# A minibinder against pyridoxamine 5'-phosphate oxidase

An arginine projecting from a strand of the target marked this site, forming salt bridges with the third helix of the 63-residue starting binder. The target was pyridoxamine 5'-phosphate oxidase from an unclassified member of the Paracoccaceae. All structures and outcomes here were computed, so they are plausible estimates rather than measurements.

Target sequence: MNISLPKLLDQAWSLLEEGQADGQSPFRLMSLATVDREGQPQARHVVLRGVDRAGENLEFHTDIGSSKCAELQANPQAQLLFWDPDRAIQLRLHARIALRQDAHRDAQWQNVPGPSQIAYGKTPRTGLAIRDAFAYALTPSKSQFMVCSCAVQKLEVLSLKKQHFRAVFQADDRWAGTWLSP

Starting binder sequence: NEEIERQLAEARRALRRLVAEQGVPLSEEEFNRIMDLTEEFLKKGYTVEELREFFEDMLFASS

This is the structural model for those sequences.
Amino acid sequence: MNISLPKLLDQAWSLLEEGQADGQSPFRLMSLATVDREGQPQARHVVLRGVDRAGENLEFHTDIGSSKCAELQANPQAQLLFWDPDRAIQLRLHARIALRQDAHRDAQWQNVPGPSQIAYGKTPRTGLAIRDAFAYALTPSKSQFMVCSCAVQKLEVLSLKKQHFRAVFQADDRWAGTWLSP
Amino acid sequence: NEEIERQLAEARRALRRLVAEQGVPLSEEEFNRIMDLTEEFLKKGYTVEELREFFEDMLFASS
């Protein structure tokens, strides 16, 4: 009964921050939807690595050779989808995603644990055909490491507990929010 | 030796949980390859928490 739009927005960002901080959070993995060069929707899971509420920004990391990287380079508009089954809450974010290989990327590479760095150095490069399932090698390579900075433009909350409700927040309304029919 | 075995068991459970909770179709062969790397990293002194991040990146960084 005491749910308000400001409290709901606070909860949404708190869940996102939990996803960054806690590997057991259902928000650690998110679905990323992109559009390829033929206009076809594409989707996959990515790992939430950064949350900056004040900057209205999320981050994830990827290999530069991945299809999502090429797709975002051609069309940076994307959607991020989160689902928490225990709380029955879905977040849907509209974002413009920038691919970074600047000083910020370099700084983030230094924060990637040594074991994780090998994920960014497959030979042959990710997506290339190989002789069999394991005909590839792993050597860490910073040149393959891409930081994806997600500028959040819109955030929709859908709650499916006993009382179903839906709200949308966006920069255009200074994140004040609007209740929607669920 | 005994501590490495304990850490390896903990890391194995973490990978199984990640695979199961996220529905990742990981073959036995792929699972074992990741665990072989995990053992080498543990012997070099990396923590189980660093290895949880390694599992995430191995499974999802290139998708």
């Amino acid at each position: 009964m005491n749910i308000s739009l400001p409290k709901l927005l606070d909860q949404a960002w708190s869940l996102l921050e939990e996803g960054q901080a806690d590997g057991q959070s259902p928000f650690r993995l998110m679905s990323l939807a992109t559009v390829d060069r033929e206009g076809q929707p594409q989707a996959r899971h990515v790992v939430l690595r950064g949350v900056d509420r004040a900057g209205e920004n999320l981050e994830f990391h990827t290999d530069i050779g991945s299809s999502k990287c090429a797709e975002l380079q051609a069309n940076p508009q994307a959607q991020l989808l989160f689902w928490d089954p225990d709380r029955a809450i879905q977040l849907r974010l509209h974002a413009r995603i920038a691919l970074r290989q600047d000083a910020h990327r370099d700084a983030q590479w230094q924060n990637v644990p040594g074991p994780s760095q090998i994920a960014y150095g497959k030979t042959p490069r990710t997506g290339l055909a190989i002789r069999d399932a394991f005909a590839y090698a792993l050597t860490p390579s910073k040149s393959q490491f891409m930081v994806c900075s997600c500028a959040v433009q819109k955030l929709e909350v859908l709650s499916l507990k006993k009382q179903h409700f839906r709200a949308v927040f966006q920069a255009d309304d200074r994140w004040a929010g609007t209740w929607l029919s669920p | 030796n005994e501590e490495i075995e304990r850490q390896l068991a903990e890391a194995r459970r973490a990978l199984r949980r990640l695979v199961a909770e996220q529905g990742v179709p990981l073959s036995e062969e792929e699972f074992n390859r990741i665990m072989d790397l995990t053992e080498e990293f543990l012997k070099k002194g990396y923590t189980v928490e660093e290895l949880r991040e390694f599992f995430e990146d191995m499974l999802f960084a290139s998708s």

That arginine was the target's Arg49. The site also included Arg28, a patch formed by Leu29, His45 and Val47, and a helix carrying Pro115, Ser116, Ile118 and Tyr120.

## 1. R33D

After R33D, the binder showed a predicted gain in affinity over the starting design. In its second helix, Arg33 had rested against the target's Tyr136 and hydrogen-bonded to that residue's backbone. Aspartate found no lasting partner, although the binder's Glu30 picked up the target's Ile130. These contacts did not readily explain the gain. The edit was carried forward.

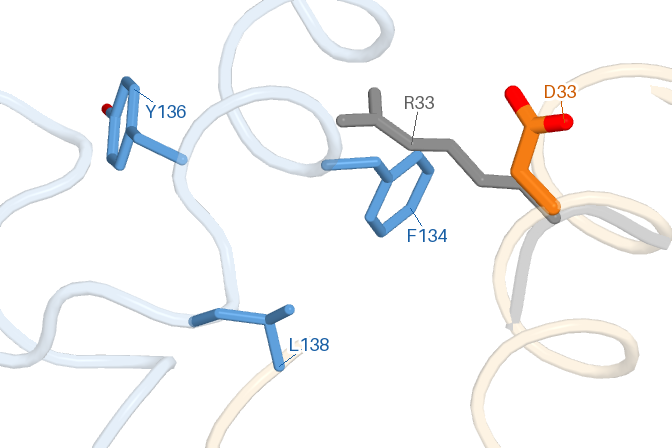
R33D beside target Phe134, Tyr136 and Leu138, with the old side chain gray, the new one orange and target residues blue. Only one of the repeated predictions is pictured each time, with dashes for its possible hydrogen bonds; the text goes by what most predictions agree on, which may be fewer bonds.

## 2. E56A

With E56A, the complex was predicted to form less readily than with the best design so far. Glu56, in the binder's third helix, had lain against the target's Arg28 and Val47 and formed salt bridges with Arg28 and Arg49. Alanine only grazed Val47. Because the binder's Glu53 took over both bridges, the lost packing was a likely cause.

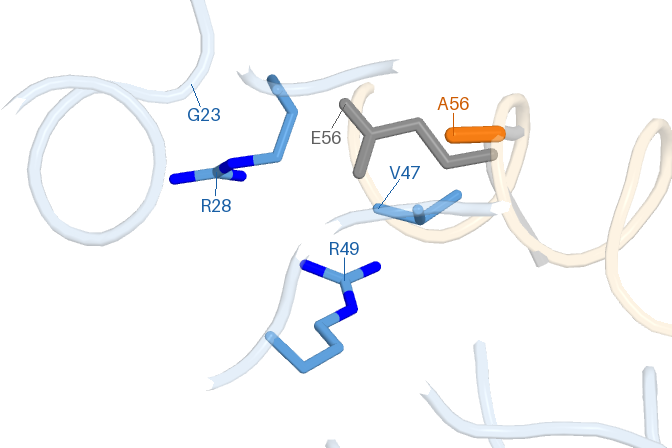
E56A with target Arg28, Val47 and Arg49.

## 3. D57Y

The predicted verdict on D57Y was strongly unfavorable. Asp57, in the binder's third helix, had paired with the target's Arg49 and hydrogen-bonded to Ser116 and Tyr120. Tyrosine touched all three but hydrogen-bonded only to Arg49. A bulky neutral ring was probably a poor substitute for a compact carboxylate among these polar groups.

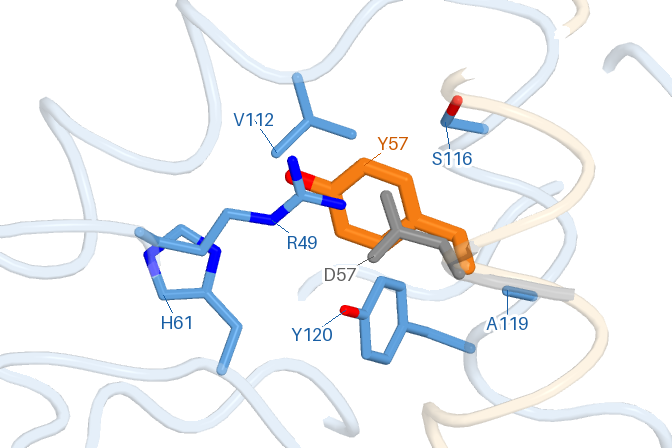
D57Y among target Arg49, Val112, Ser116 and Tyr120.

## 4. F60P

With F60P in place, modelled engagement of the target was far worse than for the best design so far. Phe60, late in the binder's third helix, had covered the target's Leu29, His45 and Val47. The variant could not be placed reliably, leaving its contacts unknown. Proline removed the aromatic ring and may also have distorted the helix.

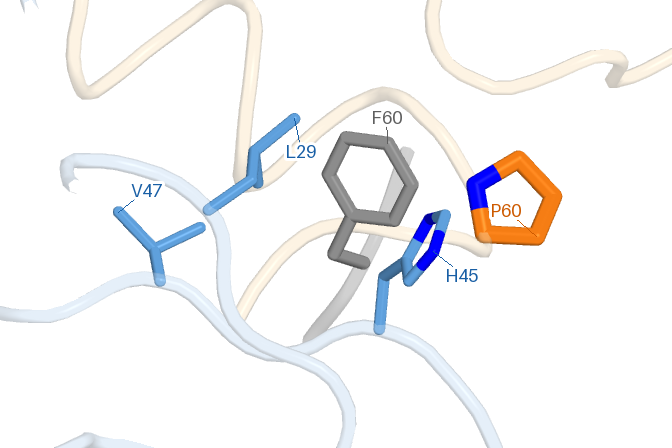
F60P laid onto the earlier design's pose, with target Leu29, His45 and Val47.

## 5. D33E/E56V

The computed effect of D33E/E56V, judged against the best design so far, was a large reduction in binding. The binder's Glu33 reached the target's Phe134, while Val56 kept contact with the target's Val47 but lost both arginines. The binder's Asp57 also let go of the target's Tyr120. Valine is short and suits helices poorly, which may have contributed, but neither edit was tested alone.

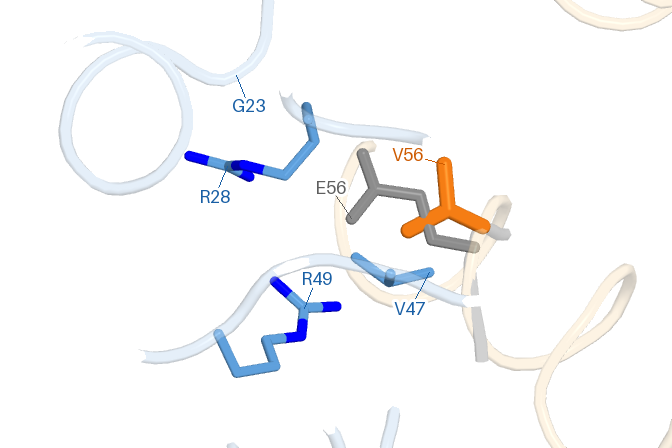
E56V near target Arg28, Val47 and Arg49.

## 6. R52H

After R52H, the binder was expected to hold the target about as tightly as the best design so far. Arg52, in its third helix, had merely brushed the target's Gln24, and histidine made similarly faint contact with Gly23, Gln24 and Arg28. The position seemed peripheral, and the edit was not kept.

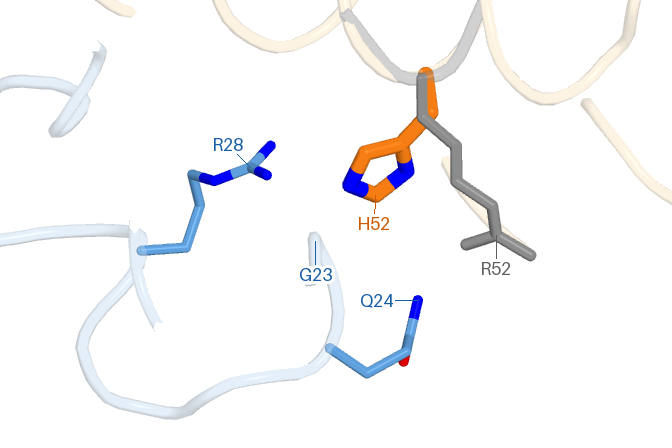
R52H beside target Gly23, Gln24 and Arg28.

## 7. L18F

L18F brought a predicted loss in affinity relative to the best design so far. Leu18, in the binder's first helix, had just reached the target's Leu29, whereas phenylalanine made no persistent contact. So small a change at the interface left the loss largely unexplained.

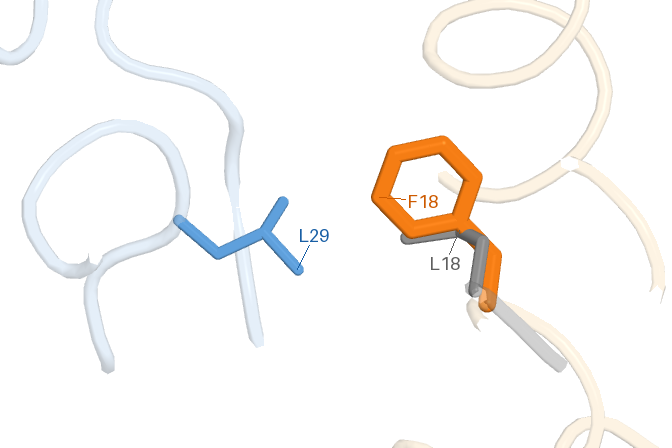
L18F with target Leu29.

## 8. F60W

With F60W, the complex was predicted to form far less readily than with the best design so far. Tryptophan met the same target residues as phenylalanine: Leu29, His45 and Val47. However, the binder's Gln22 lost a hydrogen bond to that histidine. The larger ring may have fitted the patch poorly, suggesting that shape mattered as well as hydrophobicity.

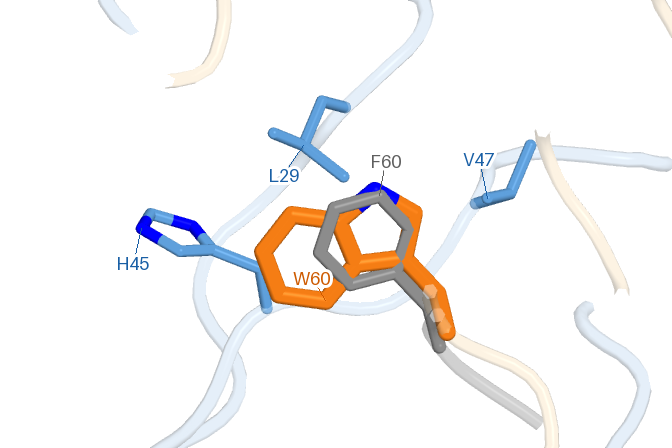
F60W against target Leu29, His45 and Val47.

## 9. E56K

E56K was predicted to be favorable for binding. Like the glutamate before it, the binder's Lys56 lay along the target's Arg28 and Val47, and it added a hydrogen bond to the backbone of Gly23. The salt bridges to the target's Arg28 and Arg49 passed to the binder's Glu53. Given the alanine result, a long side chain appeared to matter more than a negative charge, even with Arg28's positive charge close by. The edit was carried forward alongside R33D.

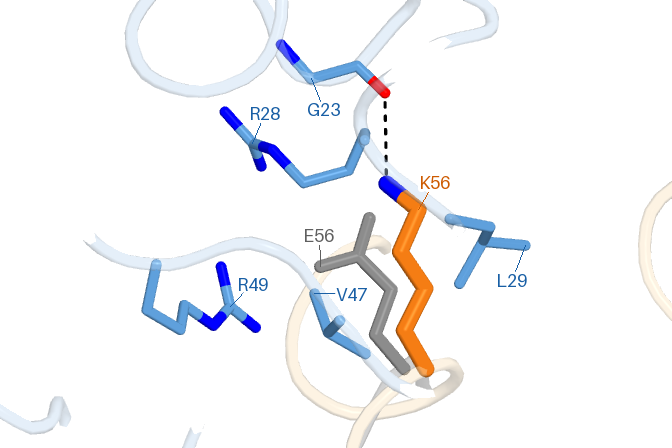
E56K with target Gly23, Arg28, Val47 and Arg49.

## 10. F41M

With F41M in place, the binder was predicted to engage the target far worse than the best design so far did. Phe41, in its second helix, had spanned the target's Pro115 and Ile118, but methionine retained only Pro115. A broad, rigid ring probably covered this nonpolar surface better than a flexible chain.

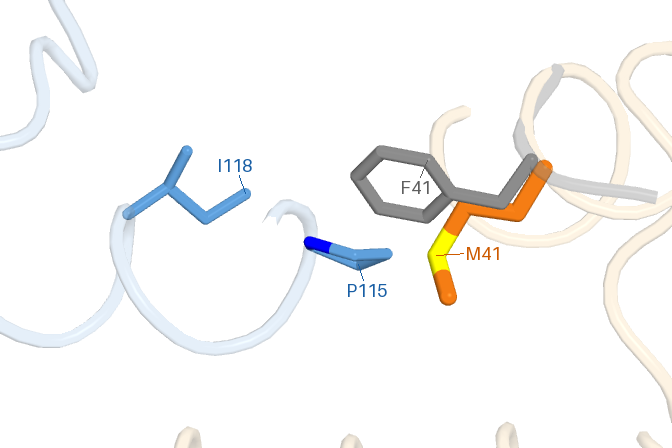
F41M beside target Pro115 and Ile118.

## 11. A61E

A61E reduced computed binding relative to the best design so far. Ala61, in the binder's tail, had touched the target's Tyr120 while its backbone hydrogen-bonded to the target's Thr62, Asp63 and Lys68. Glutamate preserved all but the Lys68 bond. A larger, charged side chain may have been hard to accommodate where the backbone lay so close to the target.

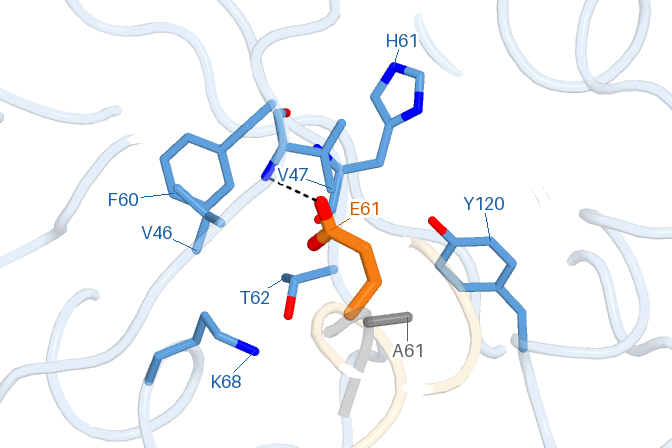
A61E among target Thr62, Lys68 and Tyr120.

## 12. S63A

After S63A, the binder's predicted grip was about as tight as that of the best design so far. Its terminal serine had only skimmed the target's Arg44, His45, Ser67 and Lys68. Alanine settled against Arg44 and bonded through its backbone to Lys68, while the binder's Phe60 lost a similar bond. The exchange appeared even, and serine was retained.

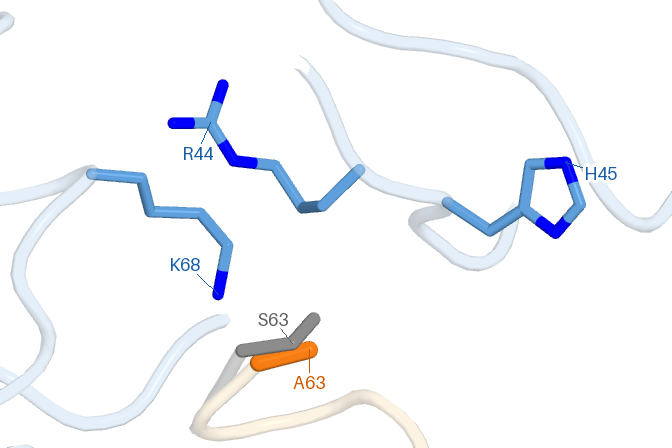
S63A with target Arg44, His45 and Lys68.

## 13. E30V/S62W

After E30V/S62W, the binder showed lower predicted affinity than the best design so far. Glu30 in its second helix and Ser62 in its tail had made little contact in that design. Valine now met the target's Ile130, and tryptophan lay over Asp63, Gly65 and Ser66. Covering that polar stretch with a large ring may have been costly, although the two edits were not separated.

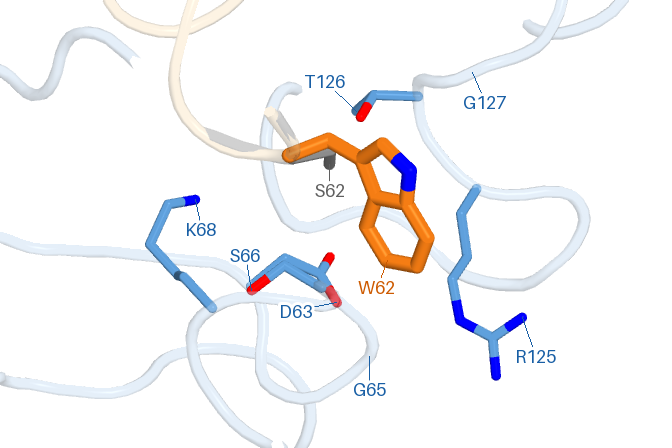
S62W near target Asp63, Gly65 and Ser66.

## 14. E30I/D33N

With E30I/D33N, the modelled complex formed less readily than with the best design so far. In that design, the binder's Asp33 had come to rest on the target's Phe134. Asparagine gave up this contact, and isoleucine, like the glutamate it replaced, had no stable partner. Either edit could have been responsible.

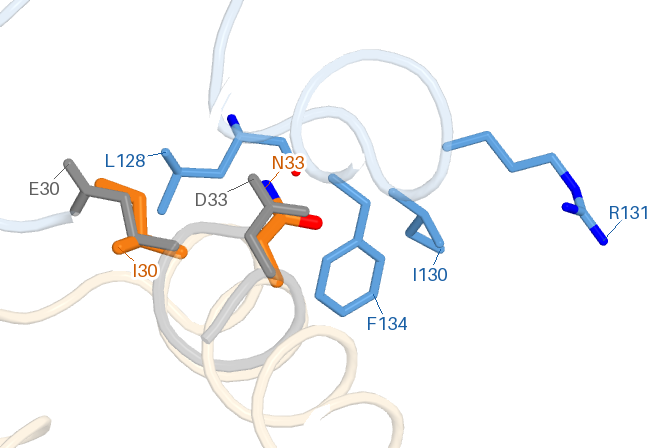
E30I/D33N with target Ile130, Arg131 and Phe134.

## 15. E53Y/A61I

The prediction for E53Y/A61I was unfavorable. The binder's Tyr53 leaned on the target's Arg49, Pro113 and Ser116 but lacked glutamate's salt bridges to Arg28 and Arg49. The binder's Ile61 kept alanine's contacts and also reached the target's Thr123. The whole binder shifted, and its Met58 left the target's Ile118 and Ala119. Lost charge pairing, added bulk or both may have caused the decline.

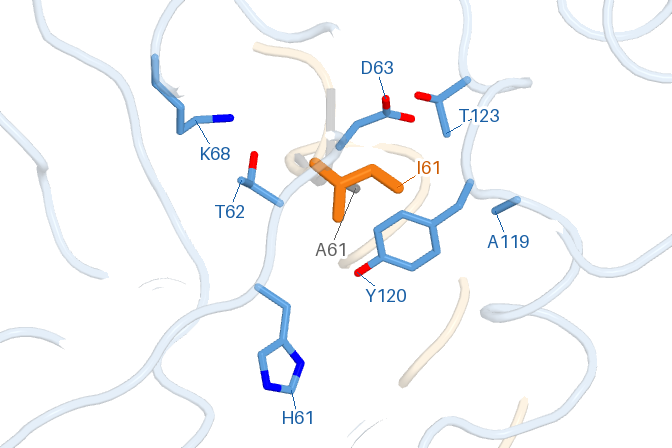
A61I among target Thr62, Asp63, Tyr120 and Thr123.

## 16. A11L/Q22Y

With A11L/Q22Y in its first helix, the binder was predicted to engage the target better than the best design so far did. Its Gln22 had touched the target's Leu29 and hydrogen-bonded to His45, whereas tyrosine packed against both. Binder position 11 had no regular target contact before or after. The ring plausibly extended coverage of the patch, but leucine could have helped within the binder. Both edits were carried forward.

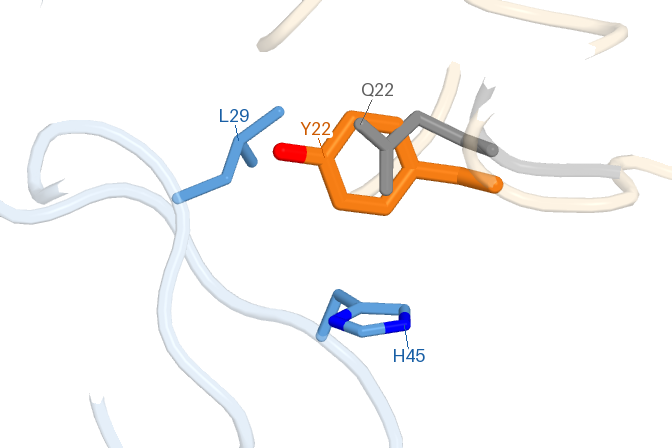
Q22Y against target Leu29 and His45.

## 17. I34M

The computed effect of I34M on binding, judged against the best design so far, was neutral. Neither side chain at this position in the binder's second helix made sustained contact with the target, which probably explained the result. Isoleucine was retained.

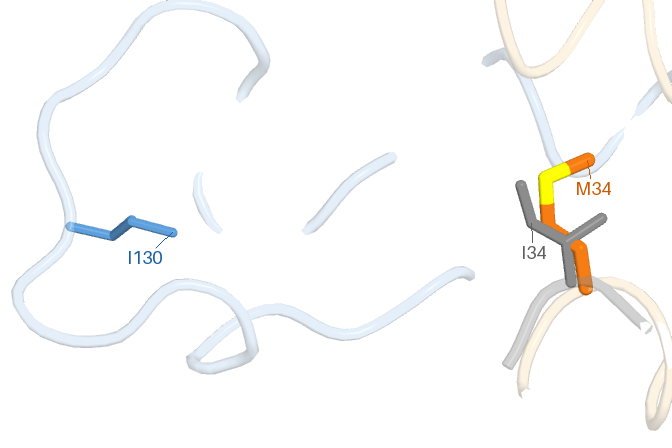
I34M with target Ile130.

## The final design and what the target favored

The best design overall was design 16, carrying A11L/Q22Y/R33D/E56K. It was predicted to bind far better than the starting binder, and its interface was modelled with confidence.

Final binder sequence: NEEIERQLAELRRALRRLVAEYGVPLSEEEFNDIMDLTEEFLKKGYTVEELREFFKDMLFASS

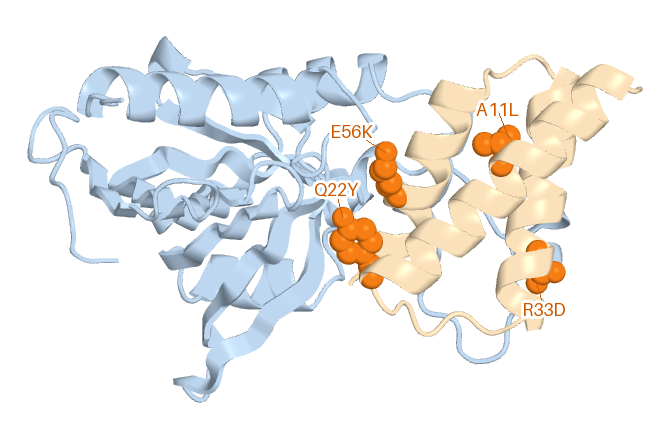
The final complex, with the target pale blue, the binder pale orange and side chains that differ from the start as orange spheres.

The predictions favored a binder anchored by Phe41 on the target's Pro115 and Ile118, Phe60 on the target's Leu29, His45 and Val47, and a compact, acidic Asp57 facing the target's Arg49 and Ser116. Every replacement tried at these anchors was very costly, even methionine or tryptophan for phenylalanine.

Around the anchors, they favored a long side chain at binder position 56, with lysine the best tried, and alanine at 61. The best design also had Glu53 pairing with the target's Arg28 and Arg49, aspartate at 33, and Tyr22 together with Leu11. The predictions argued against shortening position 56, placing phenylalanine at 18 and, less certainly, adding bulk to the binder's tail.